# Fitting a nanobody to nitrogen regulatory protein P-II

How does a binder grip a surface that is partly greasy and partly polar? This site on the bacterial nitrogen regulatory protein P-II spans helix, strand and loop. Covering its hydrophobic side chains can pay, but any polar group buried along the way needs a partner to replace the water it loses.

The target: MQMLVIVLNRIEKLNDLLLELSNNNIVTGTIIDSSGMAKTLVDFYPNSLLFGSLRTILGENRPFNKTIFIVLPDEKVPLAMECVRKVSSEINGENVGVMFTIPVNHFESLNIQGS

The starting nanobody: EVQLVESGGGLVQPGGSLRLSCAASGRTFRLFAMAWFRQAPGQEREFVAGIILSDGRTLYADSVRGRFTNSRDNSKNTLYLQMNSLRAEDTAVYYCAANLFNVIGGGEDPHIYIYWGQGTLVTVSS

The predicted pose of the binder on its target:
């Protein structure tokens, strides 16, 4: 078992990513709102000349990313990563996001009791 | 895939009531949540109400809290929106939406919803 972590800075592509994963039967996962360190520094120090160029690069005051956690069997991880690559390749420009995997030593579903 | 079809829209007087339905078909057993959005002419699409399908927990926009109620039938194939005490500002096309993924915060963000219906018109006029 591994957890695929996807930090998507271009949130306009979130729908496309979720649809691509769903089409490949990857339909489990958790999405949270998140912000990167650069955005946090700009927001925390609005008058800083040091962070002025970051403010220009970041643009609008909306959240700049979503973070997605997907726990998968090892054999499904390559497929999930390919889904991310496919959607990411359709995005022009920089600052698309990052993805990485981490090992999951133990995994348990907490919905053992049926409804 | 999942298809969503809204129905139950129509013309109603201020203070009246209306019940919208969203019929879901296809691979609906994988749905995590469903939601109602609405769009008035010249306005952005706005969140109205959402429901977690596993346990029925709901979230309402402040503008409809206390007046609108989400519910579903026992089959979980149809979501209802009971709209009471309707006002002129409730006039809009109402859309049903659904997603597959757990979302912690931001459930009112339309970007998380994969499936959308075609909409049903609700008109509140004297």
């Amino acid at each position: 078992m591994q957890m695929l972590v996807i930090v998507l800075n271009r949130i306009e592509k979130l729908n496309d990513l979720l649809l691509e994963l769903s089409n490949n039967n990857i339909v489990t996962g958790t999405i949270i709102d998140s912000s990167g360190m650069a955005k946090t520094l700009v927001d925390f120090y609005p008058n800083s000349l040091l962070f002025g160029s970051l403010r220009t690069i970041l643009g609008e005051n909306r959240p700049f990313n979503k973070t997605i956690f997907i726990v998968l069997p090892d054999e499904k991880v390559p497929l999930a990563m390919e889904c991310v690559r496919k959607v990411s390749s359709e995005i022009n420009g920089e600052n698309v996001g990052v993805m990485f995997t981490i090992p999951v030593n133990h995994f348990e579903s907490l919905n053992i009791q049926g409804s | 895939e999942v298809q969503l079809v809204e129905s139950g829209g129509g013309l109603v007087q201020p203070g009246g009531s209306l019940r919208l339905s969203c019929a879901a078909s296809g691979r609906t057993f994988r749905l995590f949540a469903m939601a109602w959005f609405r769009q008035a002419p010249g306005q952005e699409r706005e969140f109205v109400a959402g429901i977690i399908l596993s346990d029925g927990r709901t979230l309402y926009a402040d503008s409809v809290r206390g007046r609108f109620t989400n519910s579903r039938d026992n089959s979980k194939n149809t979501l209802y929106l009971q709209m009471n005490s309707l006002r002129a500002e409730d006039t809009a096309v109402y859309y049903c939406a659904a997603n597959l993924f757990n979302v912690i915060g931001g459930g009112e963000d339309p970007h998380i919803y994969i499936y959308w219906g075609q909409g049903t018109l609700v008109t509140v006029s004297s």

Every structure here is a computed model, and every binding outcome is a prediction rather than a measurement. Residues are numbered sequentially along each chain, not by an antibody scheme. All substitutions are in the binder, and each candidate is built on the running best.

## Gly106Gln and Asp109Ala

Which binds more strongly, the starting design or a candidate with Gly106Gln and Asp109Ala? The starting design, by prediction. These substitutions take a flexible glycine and a negative charge from CDR3, the third binding loop. Neither design docks reliably, so contacts cannot explain the difference.

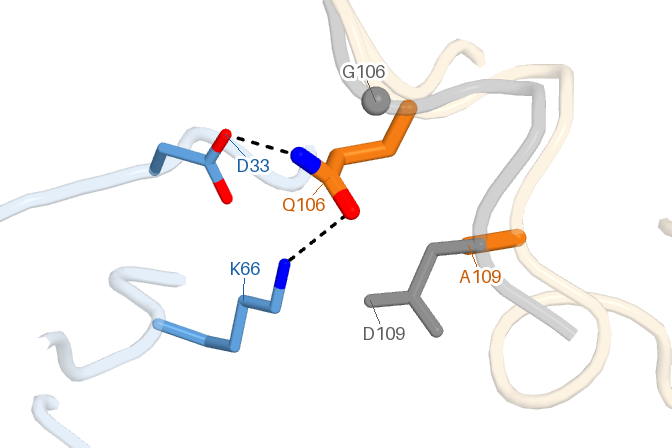
Gly106Gln and Asp109Ala, with old side chains in gray, new ones in orange, and target Asp33 and Lys66 in blue. Throughout, dashed lines are the polar contacts of just the one model drawn; the description keeps to bonds found in a majority of the models.

## Asp109Glu and Ile112Val

Are Asp109Glu and Ile112Val likely to make the binder stickier? No, it is predicted to be less sticky. One lengthens an acid in CDR3 and the other trims a hydrophobic side chain, but there is no dependable model of what either touches.

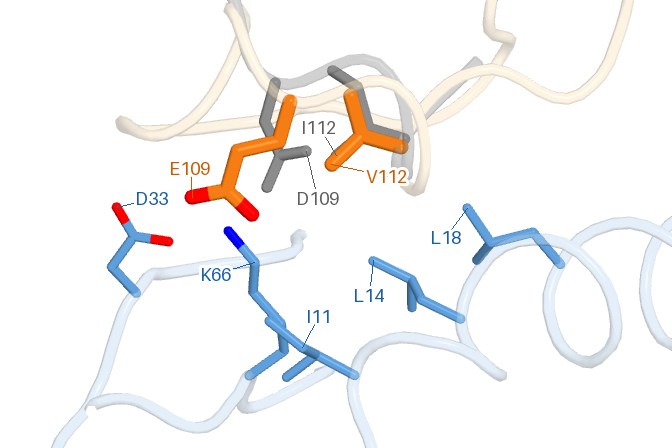
Asp109Glu and Ile112Val, with target Ile11, Leu14, Leu18, Asp33 and Lys66.

## Asp109Asn and Ile112Ala

Do Asp109Asn and Ile112Ala hurt or help? They hurt predicted binding. The same positions now lose a charge and most of a hydrophobic side chain, and the binder's placement remains too uncertain to interpret.

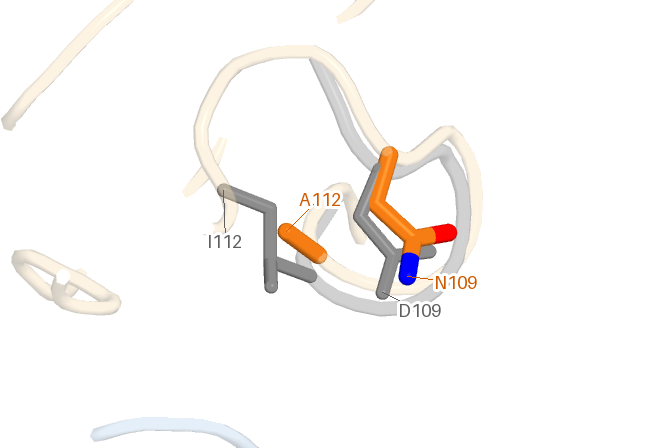
Asp109Asn and Ile112Ala, with the old binder laid onto the new pose.

## Phe101Val and Val103Ile

Do Phe101Val and Val103Ile do anything to binding at all? Yes, they are expected to weaken it. CDR3 loses an aromatic ring and gains a little bulk nearby, with no trustworthy contacts to show which matters. The starting design remains the running best.

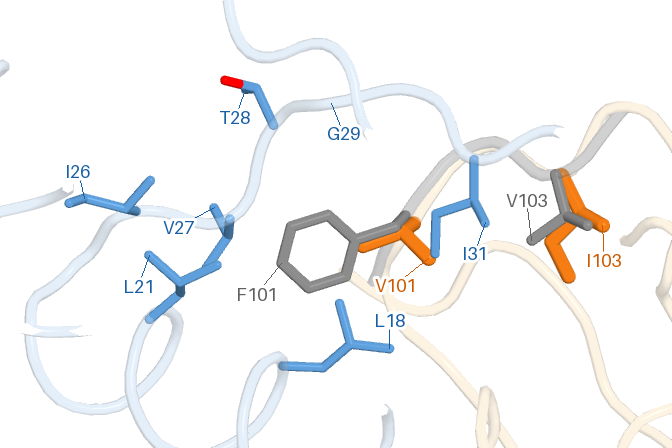
Phe101Val and Val103Ile, with target residues including Leu18, Leu21, Val27 and Ile31.

## Asn102Glu and Ile114Met

How does a candidate with Asn102Glu and Ile114Met rank against the running best? It is predicted to bind far more strongly, and both substitutions carry forward.

The binder now settles into a credible position. Its Glu102 makes backbone-to-backbone hydrogen bonds with target Gly29 and Ile31, much as neighboring strands pair, and both packs against and hydrogen-bonds to target Thr30. Farther along CDR3, the flexible, nonpolar Met114 rests on Leu18 and Leu19 of the target helix. Each seems well matched to its surroundings, but arriving together, neither can claim the gain alone.

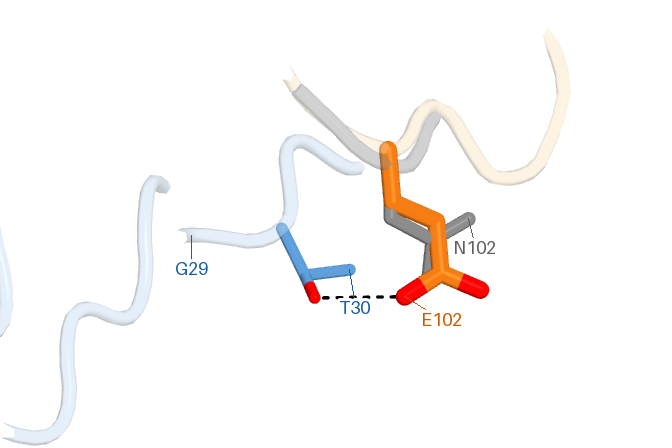
Asn102Glu, with target Gly29 and Thr30.

## His111Met and Met114Gln

Should His111Met and Met114Gln tighten the grip? No, the computed grip is far weaker. In the running best, binder His111 lies against target Ile11, Glu12 and Leu14 and shares a backbone hydrogen bond with Asn15, while binder Met114 covers the helix leucines. The candidate has no reliable placement. A polar glutamine plausibly suits those leucines poorly, though losing histidine may also matter.

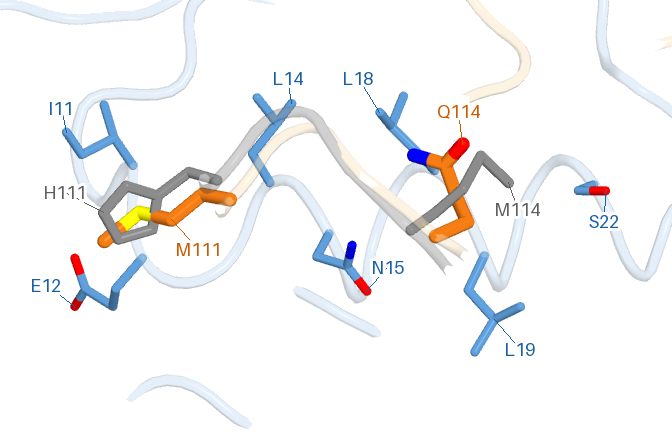
His111Met and Met114Gln, with target residues including Ile11, Asn15, Leu18 and Leu19.

## Phe29Glu and Leu100Ile

Are Phe29Glu and Leu100Ile a help or a hindrance? They help modeled binding, giving a new running best. Binder position 29, in CDR1, makes no lasting target contact before or after, and position 100 in CDR3 leans on target Val27 either way. Isoleucine branches closer to the backbone and might fit or shape the loop better, but the contacts leave the gain unexplained.

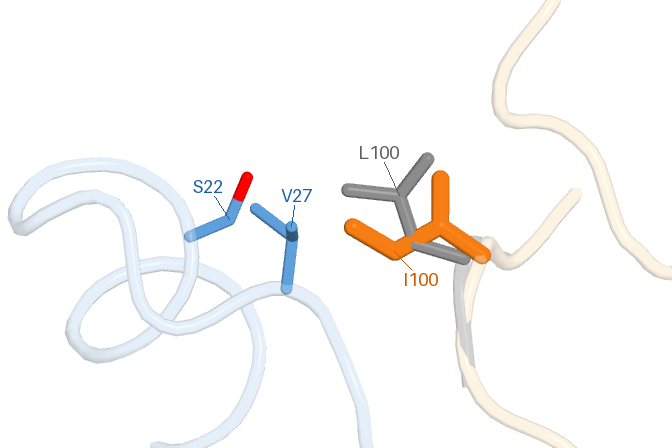
Leu100Ile, with target Ser22 and Val27.

## Asn99Ile and Phe101Tyr

Do Asn99Ile and Phe101Tyr make any difference? Yes, they strengthen predicted binding, and both join the running best.

Binder Phe101 sits against target Leu18, Val27, Thr28, Gly29 and Ile31. Tyrosine keeps all but Ile31 and adds hydrogen bonds to the target backbone at Leu18, Ser22 and Ile26. Its hydroxyl probably satisfies polar groups that a bare ring cannot. Beside it in CDR3, Ile99 grazes target Leu18 and Ile31 where asparagine has no steady contact, so it may contribute too. Binder His111 loses its contact with target Leu14.

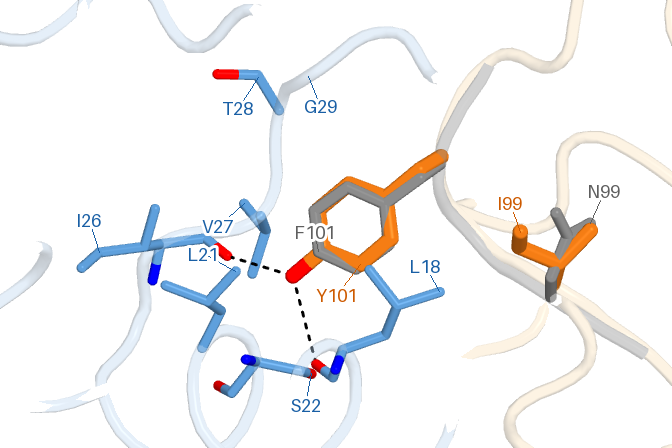
Asn99Ile and Phe101Tyr, with target residues including Leu18, Ser22, Ile26 and Val27.

## Tyr101Lys and Tyr113Val

Which holds the target better, the running best or a candidate with Tyr101Lys and Tyr113Val? The running best, by a wide predicted margin. Lysine replaces the ring and hydroxyl of binder Tyr101 with a flexible, charged chain, and no clear docking survives. Binder Tyr113 only brushes target Asn15, making position 101 the likelier cause, although Tyr113 could support the loop itself.

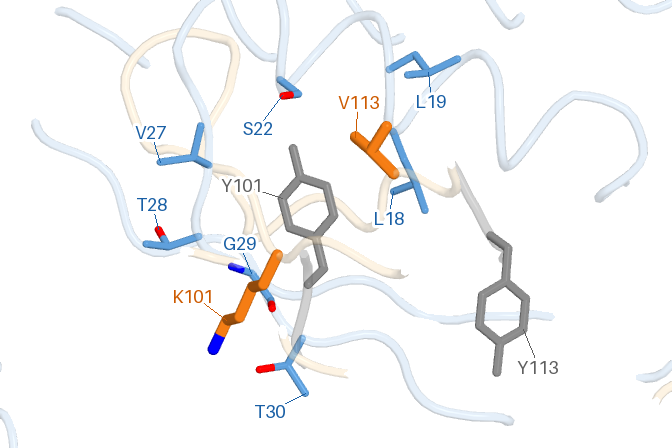
Tyr101Lys and Tyr113Val laid onto the earlier pose, with target residues including Leu18, Ser22 and Val27.

## Ile104Thr and Tyr113Ser

Will Ile104Thr and Tyr113Ser make a stickier binder? No, it is expected to be far less sticky. Binder Ile104 nestles against Thr30 and Ile32 on the target strand and pairs its backbone with Ile31. Threonine offers less hydrophobic surface there, while serine removes the ring that skims target Asn15. Either could contribute, and the candidate's own contacts are uncertain.

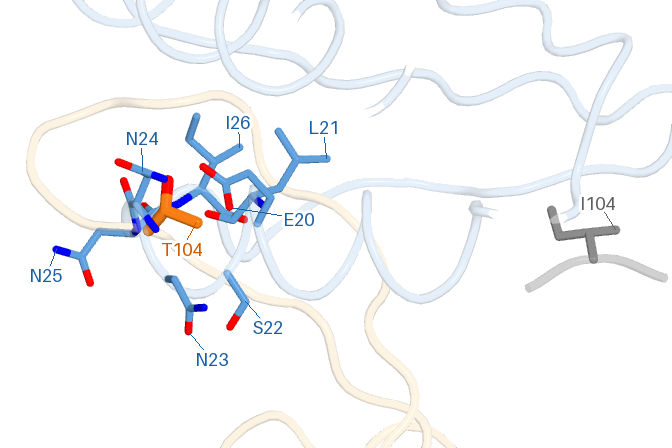
Ile104Thr laid onto the earlier pose, with target Glu20 through Ile26.

## Glu102Ile and Tyr115Asp

Does binding gain or suffer from Glu102Ile and Tyr115Asp? It suffers greatly in the prediction. Isoleucine's side chain cannot hydrogen-bond to target Thr30, and aspartate puts a charge where binder Tyr115 covers target Leu19. Both look like chemical mismatches, though the candidate yields no dependable complex in which to check.

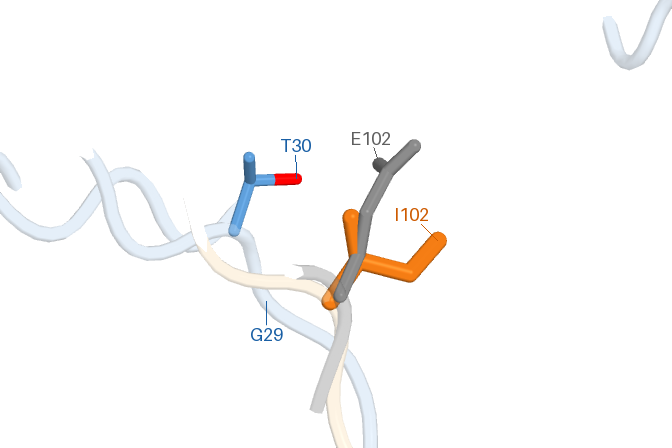
Glu102Ile laid onto the earlier pose, with target Gly29 and Thr30.

## Glu102Leu and Gly105Leu

Do Glu102Leu and Gly105Leu affect binding? Yes, predicted binding weakens sharply. Binder Leu102 keeps the backbone bonds to target Gly29 and Ile31 and still touches Thr30, but the hydrogen bond to Thr30 disappears. Binder Leu105 lightly touches target Ile31, Ile32 and Asp33, where glycine only grazes Asp33, and neighboring Gly106 loses its backbone hydrogen bond to that aspartate. The added bulk apparently cannot repay the lost polar contacts.

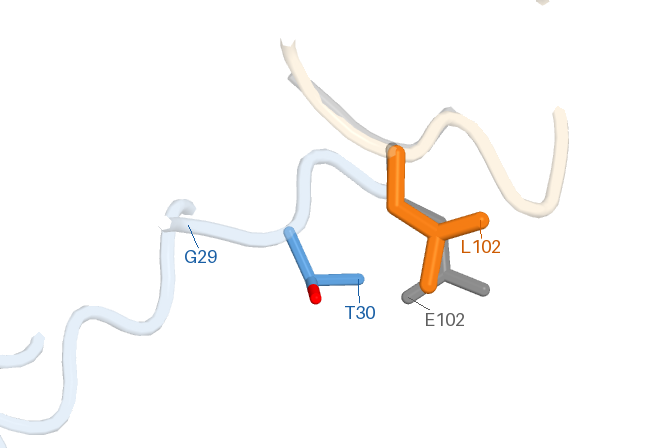
Glu102Leu, with target Gly29 and Thr30.

## Tyr101Phe and Asp109Arg

Where do Tyr101Phe and Asp109Arg leave the candidate against the running best? Far behind in predicted affinity. Phenylalanine lacks the hydroxyl that reaches the target backbone, and arginine reverses the charge of binder Asp109, which forms a salt bridge with target Lys66. The candidate no longer docks convincingly. Since some earlier designs do so with Phe101, charge repulsion is a reasonable suspect, but this pair cannot isolate it.

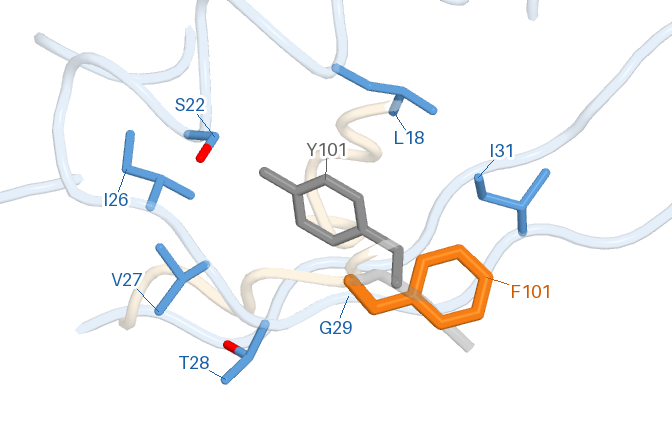
Tyr101Phe laid onto the earlier pose, with target residues including Leu18, Ser22 and Ile26.

## Arg30Phe and Gly105Asn

Are Arg30Phe and Gly105Asn likely to add stickiness? No, predicted binding is about the same, and the running best stays. Binder Asn105 packs against target Asp33 and hydrogen-bonds to its backbone, going beyond glycine's light touch, while binder Tyr101 picks up target Ile31. However, binder Gly106 loses its bond to Asp33, and Phe30 in CDR1 gives up arginine's contact with target Val27. The gains and losses may simply cancel.

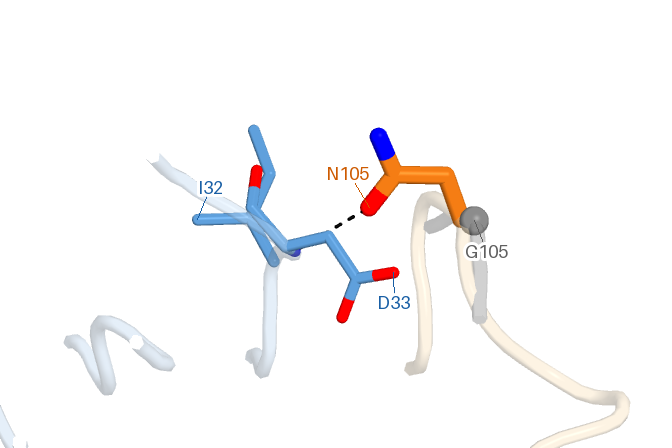
Gly105Asn, with target Ile32 and Asp33.

## Ile100Leu and Tyr101Gly

Do Ile100Leu and Tyr101Gly help or hurt? They badly hurt modeled binding, and the binder's placement becomes uncertain. Leucine at position 100 contacts target Val27 in earlier designs just as isoleucine does, so suspicion falls mainly on glycine. It removes the tyrosine's packing and side-chain hydrogen bonds and may loosen the loop.

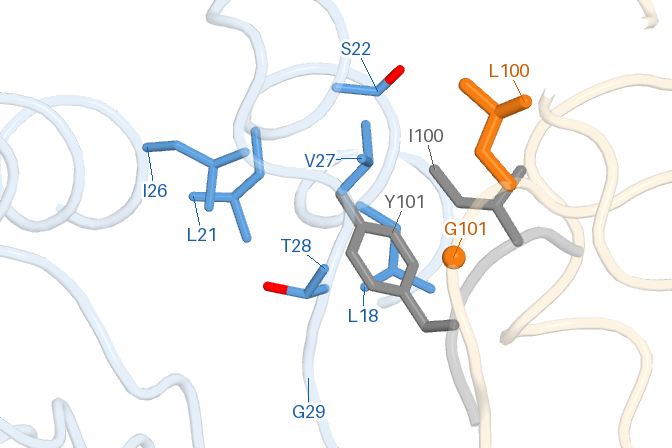
Ile100Leu and Tyr101Gly, with target residues including Leu18, Ser22, Ile26 and Val27.

## What this target wants from a binder

The best design overall carries Phe29Glu, Asn99Ile, Leu100Ile, Phe101Tyr, Asn102Glu and Ile114Met. It is predicted to bind far better than the start, with moderate confidence in its modeled interface.

Its sequence: EVQLVESGGGLVQPGGSLRLSCAASGRTERLFAMAWFRQAPGQEREFVAGIILSDGRTLYADSVRGRFTNSRDNSKNTLYLQMNSLRAEDTAVYYCAAIIYEVIGGGEDPHIYMYWGQGTLVTVSS

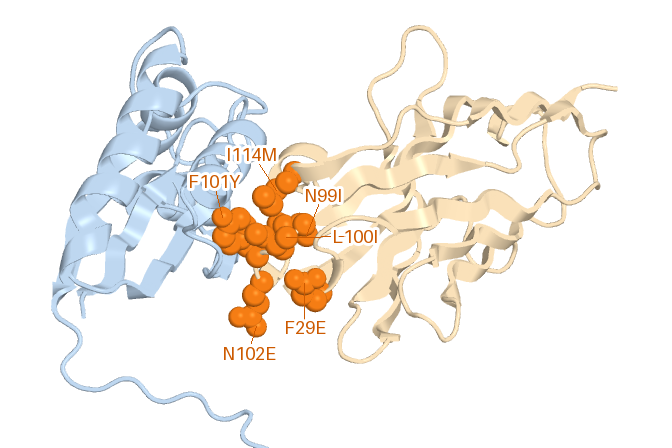
The whole final complex, with the target in pale blue, the binder in pale orange and side chains that differ from the start as orange spheres.

The predictions favor a CDR3 that pairs with the target strand while covering the helix. Along the strand, they favor glutamate at binder position 102, hydrogen-bonding to target Thr30, and a hydrophobic isoleucine at 104 against target Thr30 and Ile32. The backbone of binder Gly106 reaches target Asp33, and an aspartate at 109 meets target Lys66.

Between strand and helix, they favor tyrosine at binder position 101, with a ring for packing and a hydroxyl for the target backbone, beside a branched hydrophobic residue at 100 against target Val27. Binder Met114 and Tyr115 supply nonpolar surface for the helix leucines, while His111 engages target Ile11 and Asn15.

The changes to avoid appear to be removing the ring at binder position 101, making 102 purely hydrophobic, placing a positive charge at 109, and swapping the packing side chains at 104, 114 or 115 for more polar ones. Because every candidate changes two residues at once, these single-position preferences remain inferences.